# A minibinder against a Sphingobacteriaceae viral A-type inclusion protein

A tryptophan, with a methionine and a histidine following it along a helix, was the most distinctive residue of this site on the viral A-type inclusion protein from Sphingobacteriaceae. An adjoining loop and a neighboring helix supplied most of the remaining surface offered to a 65-residue minibinder. All structures and binding effects described here were computed, not measured.

Target sequence: MKKTALLALLAGILYSCSGNSSQETGADTAQTQDEAKQLFSRVIAVHDEVMTYERMILENRAKLDSIAKLDLPSPVKDSAILLSKNLTVAENAMSDWMHKFEPDYSAKSKGEAIKYLTAEESKIKKVDTLTKNAIRASWEFYTKYKK

Starting binder: SKIKKILKIIEIILKVFSIVKENGLGADRGYSFAYDEAKKYFPDISEEEFKKIFEITKKLFKKIN

The predicted pose of the binder on its target:
Amino acid sequence: MKKTALLALLAGILYSCSGNSSQETGADTAQTQDEAKQLFSRVIAVHDEVMTYERMILENRAKLDSIAKLDLPSPVKDSAILLSKNLTVAENAMSDWMHKFEPDYSAKSKGEAIKYLTAEESKIKKVDTLTKNAIRASWEFYTKYKK
Amino acid sequence: SKIKKILKIIEIILKVFSIVKENGLGADRGYSFAYDEAKKYFPDISEEEFKKIFEITKKLFKKIN
Repeated sequence: MKKTALLALLAGILYSCSGNSSQETGADTAQTQDEAKQLFSRVIAVHDEVMTYERMILENRAKLDSIAKLDLPSPVKDSAILLSKNLTVAENAMSDWMHKFEPDYSAKSKGEAIKYLTAEESKIKKVDTLTKNAIRASWEFYTKYKK
Repeated sequence: SKIKKILKIIEIILKVFSIVKENGLGADRGYSFAYDEAKKYFPDISEEEFKKIFEITKKLFKKIN
């Protein structure tokens, strides 16, 4: 854990976050450093999971774009276009998250780091859900109309 | 230039290595994140090109640390 000039300013949130029940050690710095590292590891793990969907996004978008060019009723083609757009929206949500995420939290106090990483875990989990939903909807549509 | 591109990618990878090491993680845990970060600057970089630079950078990083 990196030391910052602002460490002392946010101690209250840091102490509230430690109410989980695990055994406590004596060193406040060691406990909060472990918590931030666990949060960071979880954020990276969710990011890595979302990245595994990249191939599925590309494949499903290509399949939907092909269906949109077929001689099919307009509502079916409109659905393929919308689902393809939703895959792009999910891909962009990941890109937007990456643009804003600051992986080097060493300048933050321990309390600020825990607060920040907790919020970022929530955000990347929403990207994960958005991505899974877009893939599932496109797969269900594709299996119905391209068997 | 290609030299400036390679140096920027190395810089990105070294930053990620430092961050993951600070968090008790091995350098390989930074691979996907470093690749995604490099794509911010070079959207067309292939994974093959990035992986070569990553592996060389990892070897250099281990020698220094």

Each round mutated the template, meaning the best design up to that point.

## The binder's two contact helices

Round 1 put R29→Y in the binder's second helix, where the arginine had only grazed target S41, I44 and D48. The mutant was flagged as probably looser than the template and was dropped. It had no reliable pose, though losing a positive charge near D48 may have contributed.

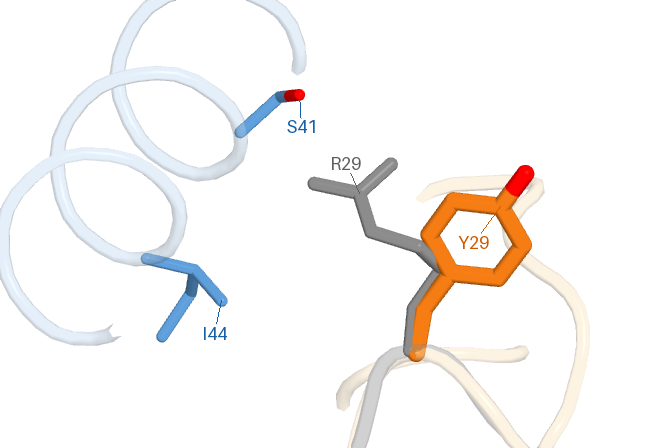
R29→Y laid onto the template's pose near target S41 and I44, with the old side chain gray, the new one orange and target residues blue. Only one of the repeated predictions is pictured each time, with dashes for its possible hydrogen bonds; some don't hold up in repeat predictions, and the text doesn't count them.

Round 2 paired I19→T with S32→K. Binder I19, in the first helix, had rested against target F40, P103 and D104, while S32 had brushed target H47 and D48. With both mutations, the complex was expected to be less stable, so the template stood. No convincing pose emerged. A smaller, polar threonine plausibly suited F40 and P103 poorly, but the lysine could equally have been responsible.

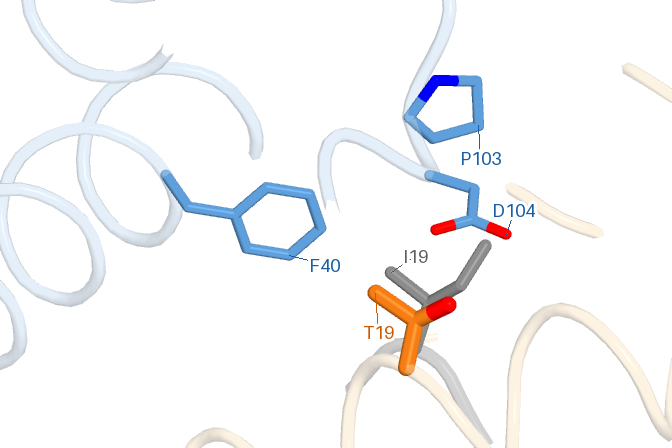
I19→T laid onto the template's pose near target F40, P103 and D104.

Round 3 tried V16→F, at a first-helix valine with no lasting target contact. The variant's predicted affinity increased, and it became the template. The binder shifted and F16 met target P103, suggesting that the aromatic ring spanned a gap valine could not.

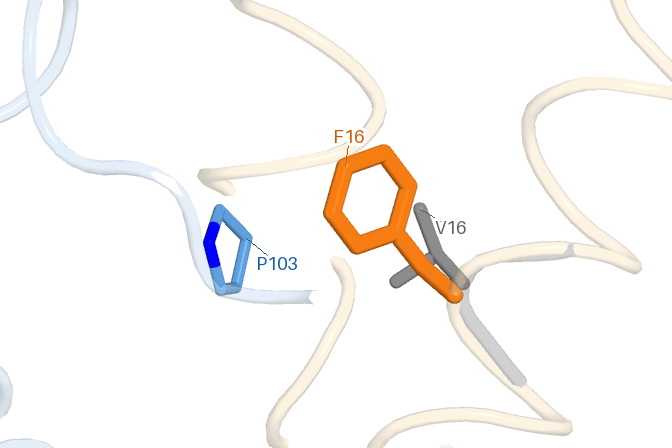
V16→F beside target P103, with the old binder laid onto the new pose.

Round 4 combined E22→F in the first helix with K40→H in the second, where the old residues had skimmed target K37 and H99, respectively. Our calculations indicated that the pair disfavored complex formation, and neither was kept. Without a dependable pose the cause stayed open, although removing an acid near K37 was one candidate.

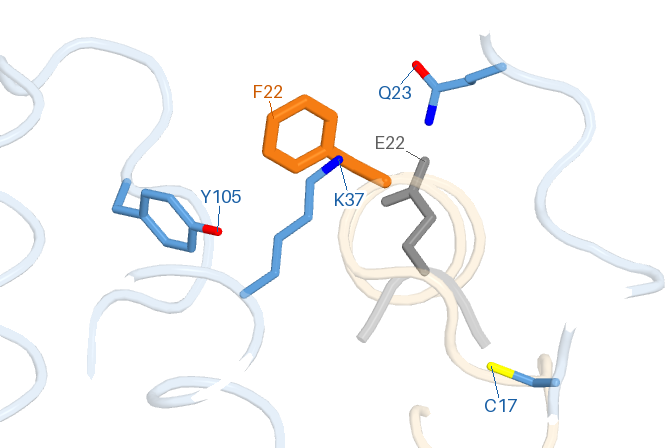
E22→F with target C17, Q23, K37 and Y105.

## The target surface around W97 and M98

Round 5 introduced D36→F in the second helix, where the aspartate had lain against target M98. The modelling suggested a far more potent binder, which became the template. In a shifted pose, F36 covered target M98 and H99. A nonpolar side chain probably suited the methionine better than a carboxylate, which is costly to strip of water.

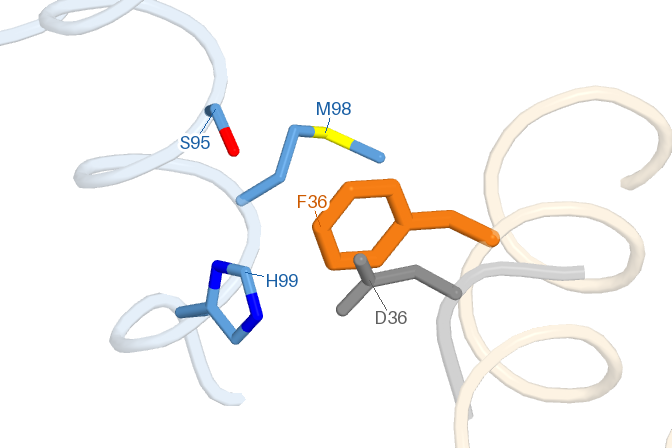
D36→F with target S95, M98 and H99.

Round 6 made F33→I one helical turn away, where the ring had nestled among target I44, H47, W97, M98 and F101. This was flagged as probably far looser, and F33 stayed. The isoleucine touched H47, W97, F101 and P103 but lost I44 and M98, apparently too small to span the pocket. The shifted binder gained contacts, L14 with target L10 and a K15 salt bridge to target D104, that did not compensate.

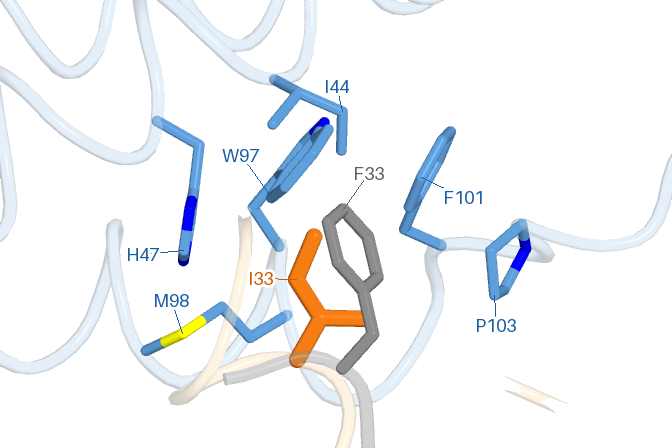
F33→I among target I44, H47, W97, M98, F101 and P103, with the old binder laid onto the new pose.

Round 7 repeated F33→I in that pocket and added F36→H, replacing the ring on target M98 and H99. With these substitutions, the complex was expected to be far less stable, and both were discarded. The pose moved, leaving I33 on target H47, F101 and P103, and H36 on M98 alone. Binder K15 again paired with target D104, and L25 replaced R29 against target I44. Since F33→I had been so damaging alone, the histidine's share could not be judged.

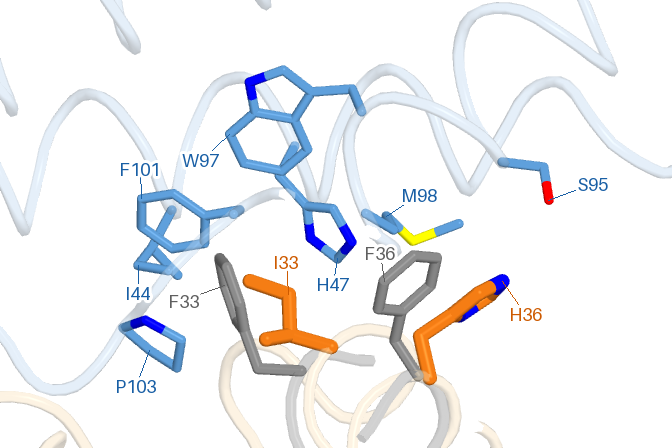
F33→I and F36→H near target H47, W97, M98 and F101, with the old binder laid onto the new pose.

## The patch around target F40

Round 8 tested N23→M in the first helix, where the asparagine had touched target F40 and Y105 and hydrogen-bonded to the tyrosine. Predicted affinity decreased sharply, so N23 remained. The mutant could not be placed confidently, perhaps because methionine lacks the amide for that bond.

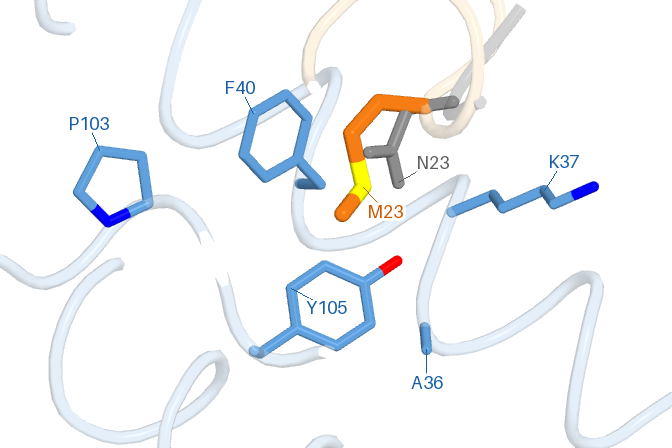
N23→M laid onto the template's pose near target K37, F40 and Y105.

Round 9 returned to the ring between target I44, H47, W97, M98 and F101 with F33→Q. The calculations indicated that this strongly disfavored complex formation, and it was rejected. No trustworthy pose was found. Like isoleucine, glutamine presumably could not replace a broad aromatic face.

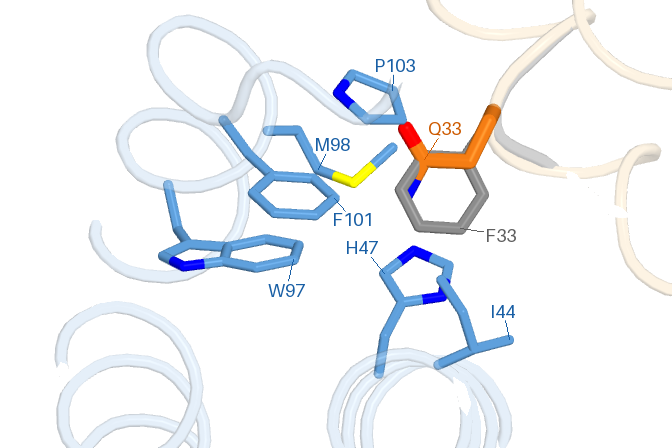
F33→Q laid onto the template's pose among target I44, H47, W97, M98 and F101.

Round 10 placed L25→K in the loop between the binder's contact helices, where leucine had leaned on target F40 and S41. The binder was predicted to become far less potent, and the template was unchanged. Its placement was uncertain, but a charge would probably have been unwelcome against F40.

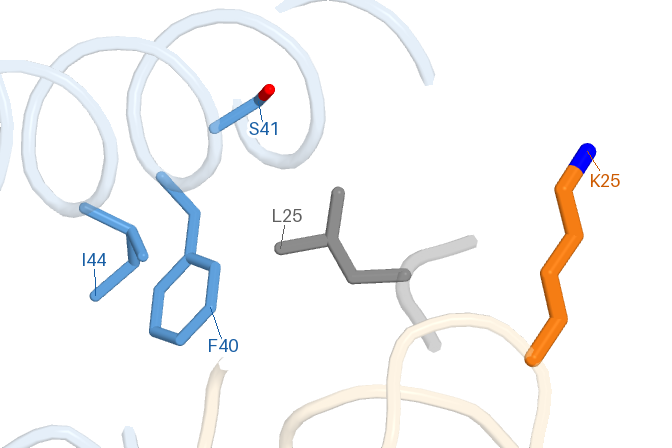
L25→K laid onto the template's pose near target F40, S41 and I44.

Round 11 joined V20→F in the first helix to A27→I in the second. Neither old residue had consistently touched the target. The pair was flagged as probably tighter, and both entered the template. As the pose adjusted, F20 settled on target F40 and I44, and binder L25 took over from R29 against I44. I27 stayed clear of the target. The new ring offered a plausible explanation, but neither mutation was tested alone.

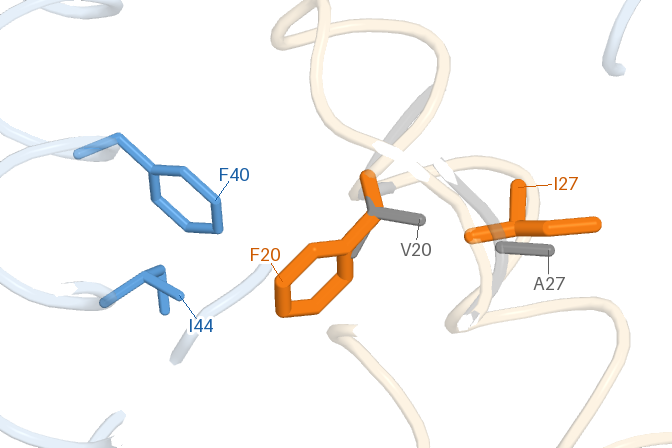
V20→F and A27→I with target F40 and I44, the old binder laid onto the new pose.

## The first helix and the rim at target H99 and Y105

Round 12 brought L14→M, at a first-helix position without steady target contact, and K40→F, where lysine had grazed target H99. With both, the complex was expected to be about as stable as before, and neither was adopted. In the shifted pose M14 remained free, while binder F40 lay on H99 without evident benefit.

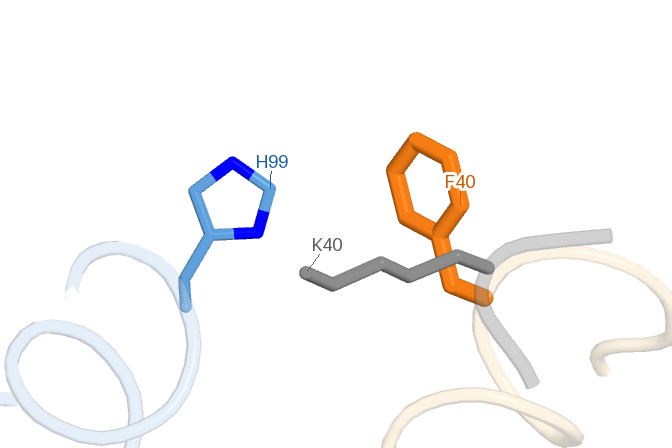
K40→F beside target H99.

Round 13 coupled L14→I, at the same unengaged position, with F20→T, replacing the ring on target F40 and I44. The variant's computed affinity decreased, and the template held. Binder I14 reached target I13, but T20 lost touch with the target. The missing ring seemed the likelier cause, though the pairing left that unproven.

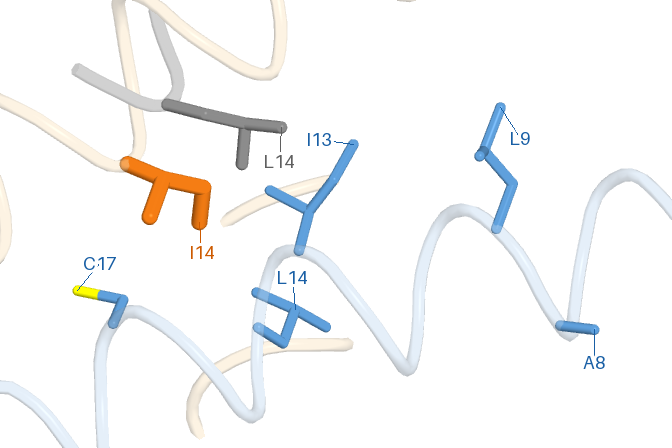
Binder L14→I with target A8, L9, I13, L14 and C17.

Round 14 trimmed the same free leucine with L14→A. Our calculations indicated a roughly neutral effect on complex formation, so leucine stayed. The alanine touched target C17, a contact that apparently added little.

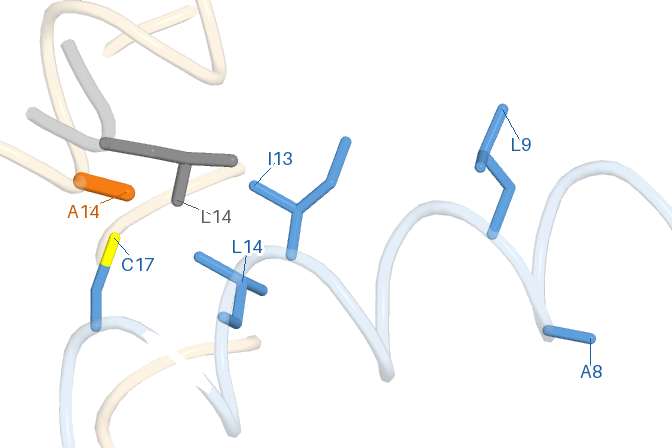
Binder L14→A with target A8, L9, I13, L14 and C17.

Round 15 applied F36→V to the ring covering target M98 and H99. The modelled binder appeared about equally potent, and F36 was retained. Valine preserved both contacts, while binder S32 gained a hydrogen bond to target H47 and binder K40 one to the H99 backbone. Either a small nonpolar group sufficed here, or those bonds offset the lost bulk.

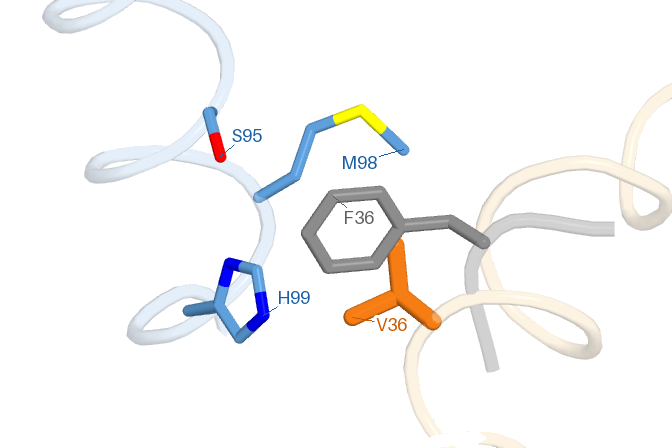
F36→V with target S95, M98 and H99.

Round 16 made the unengaged first-helix leucine polar with L14→N. It was flagged as probably indistinguishable from the template and was not carried forward. The pose shifted, but N14 found no steady partner, consistent with a position outside the interface.

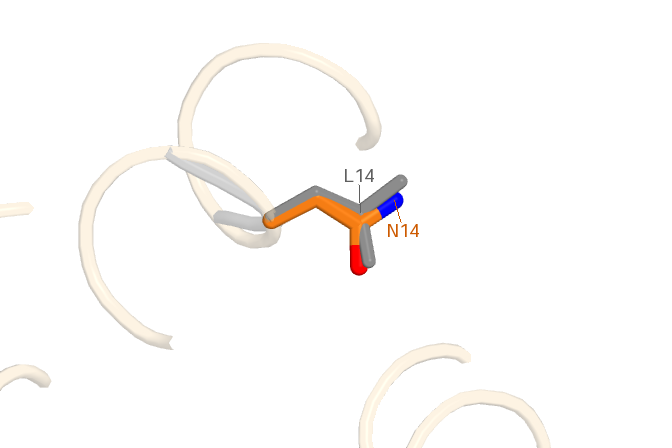
L14→N with the old binder laid onto the new pose and no target residue close enough to draw.

Round 17 tried N23→L at the asparagine that lay against target F40 and hydrogen-bonded to Y105. With leucine there, the complex was expected to be far less stable, and N23 was kept. L23 still touched F40 but lost Y105. Binder E22 lost its backbone hydrogen bond with target K37 and L25 left target S41, although S32 gained a bond to target H47. Methionine had also fared badly, suggesting that this position needed the polar amide.

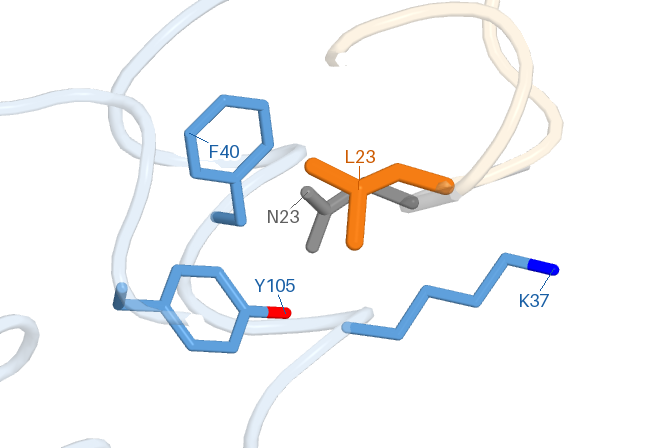
N23→L with target K37, F40 and Y105.

## The whole interface

The best design was the template from round 11, carrying V16→F, V20→F, A27→I and D36→F. It had a confidently modelled interface and was predicted to bind far better than the start.

Final binder: SKIKKILKIIEIILKFFSIFKENGLGIDRGYSFAYFEAKKYFPDISEEEFKKIFEITKKLFKKIN

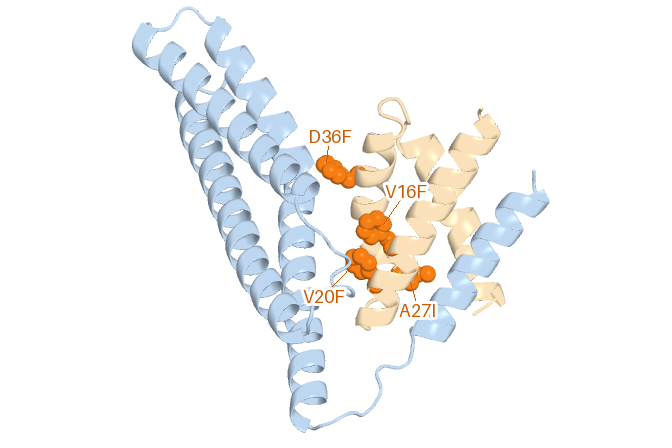
The final complex, with the target pale blue, the binder pale orange and side chains that differ from the start as orange spheres.

The predictions favored a largely hydrophobic binder face built around F33, in the pocket of target I44, H47, W97, M98 and F101. They also favored phenylalanine at 16 against target P103, probably another at 20 against target F40 and I44, and a nonpolar residue at 36 over target M98 and H99, where valine did about as well as phenylalanine. Binder L25 and, less certainly, I19 were best left hydrophobic beside target F40.

Among polar binder residues, the predictions most clearly favored N23, hydrogen-bonded to target Y105. R29, which ended in a salt bridge with target D48, was preferred to tyrosine, while position 14 appeared tolerant. The changes to avoid were a smaller or polar residue at 33, a positive charge at 25, a return to aspartate at 36, and a hydrophobic replacement for N23.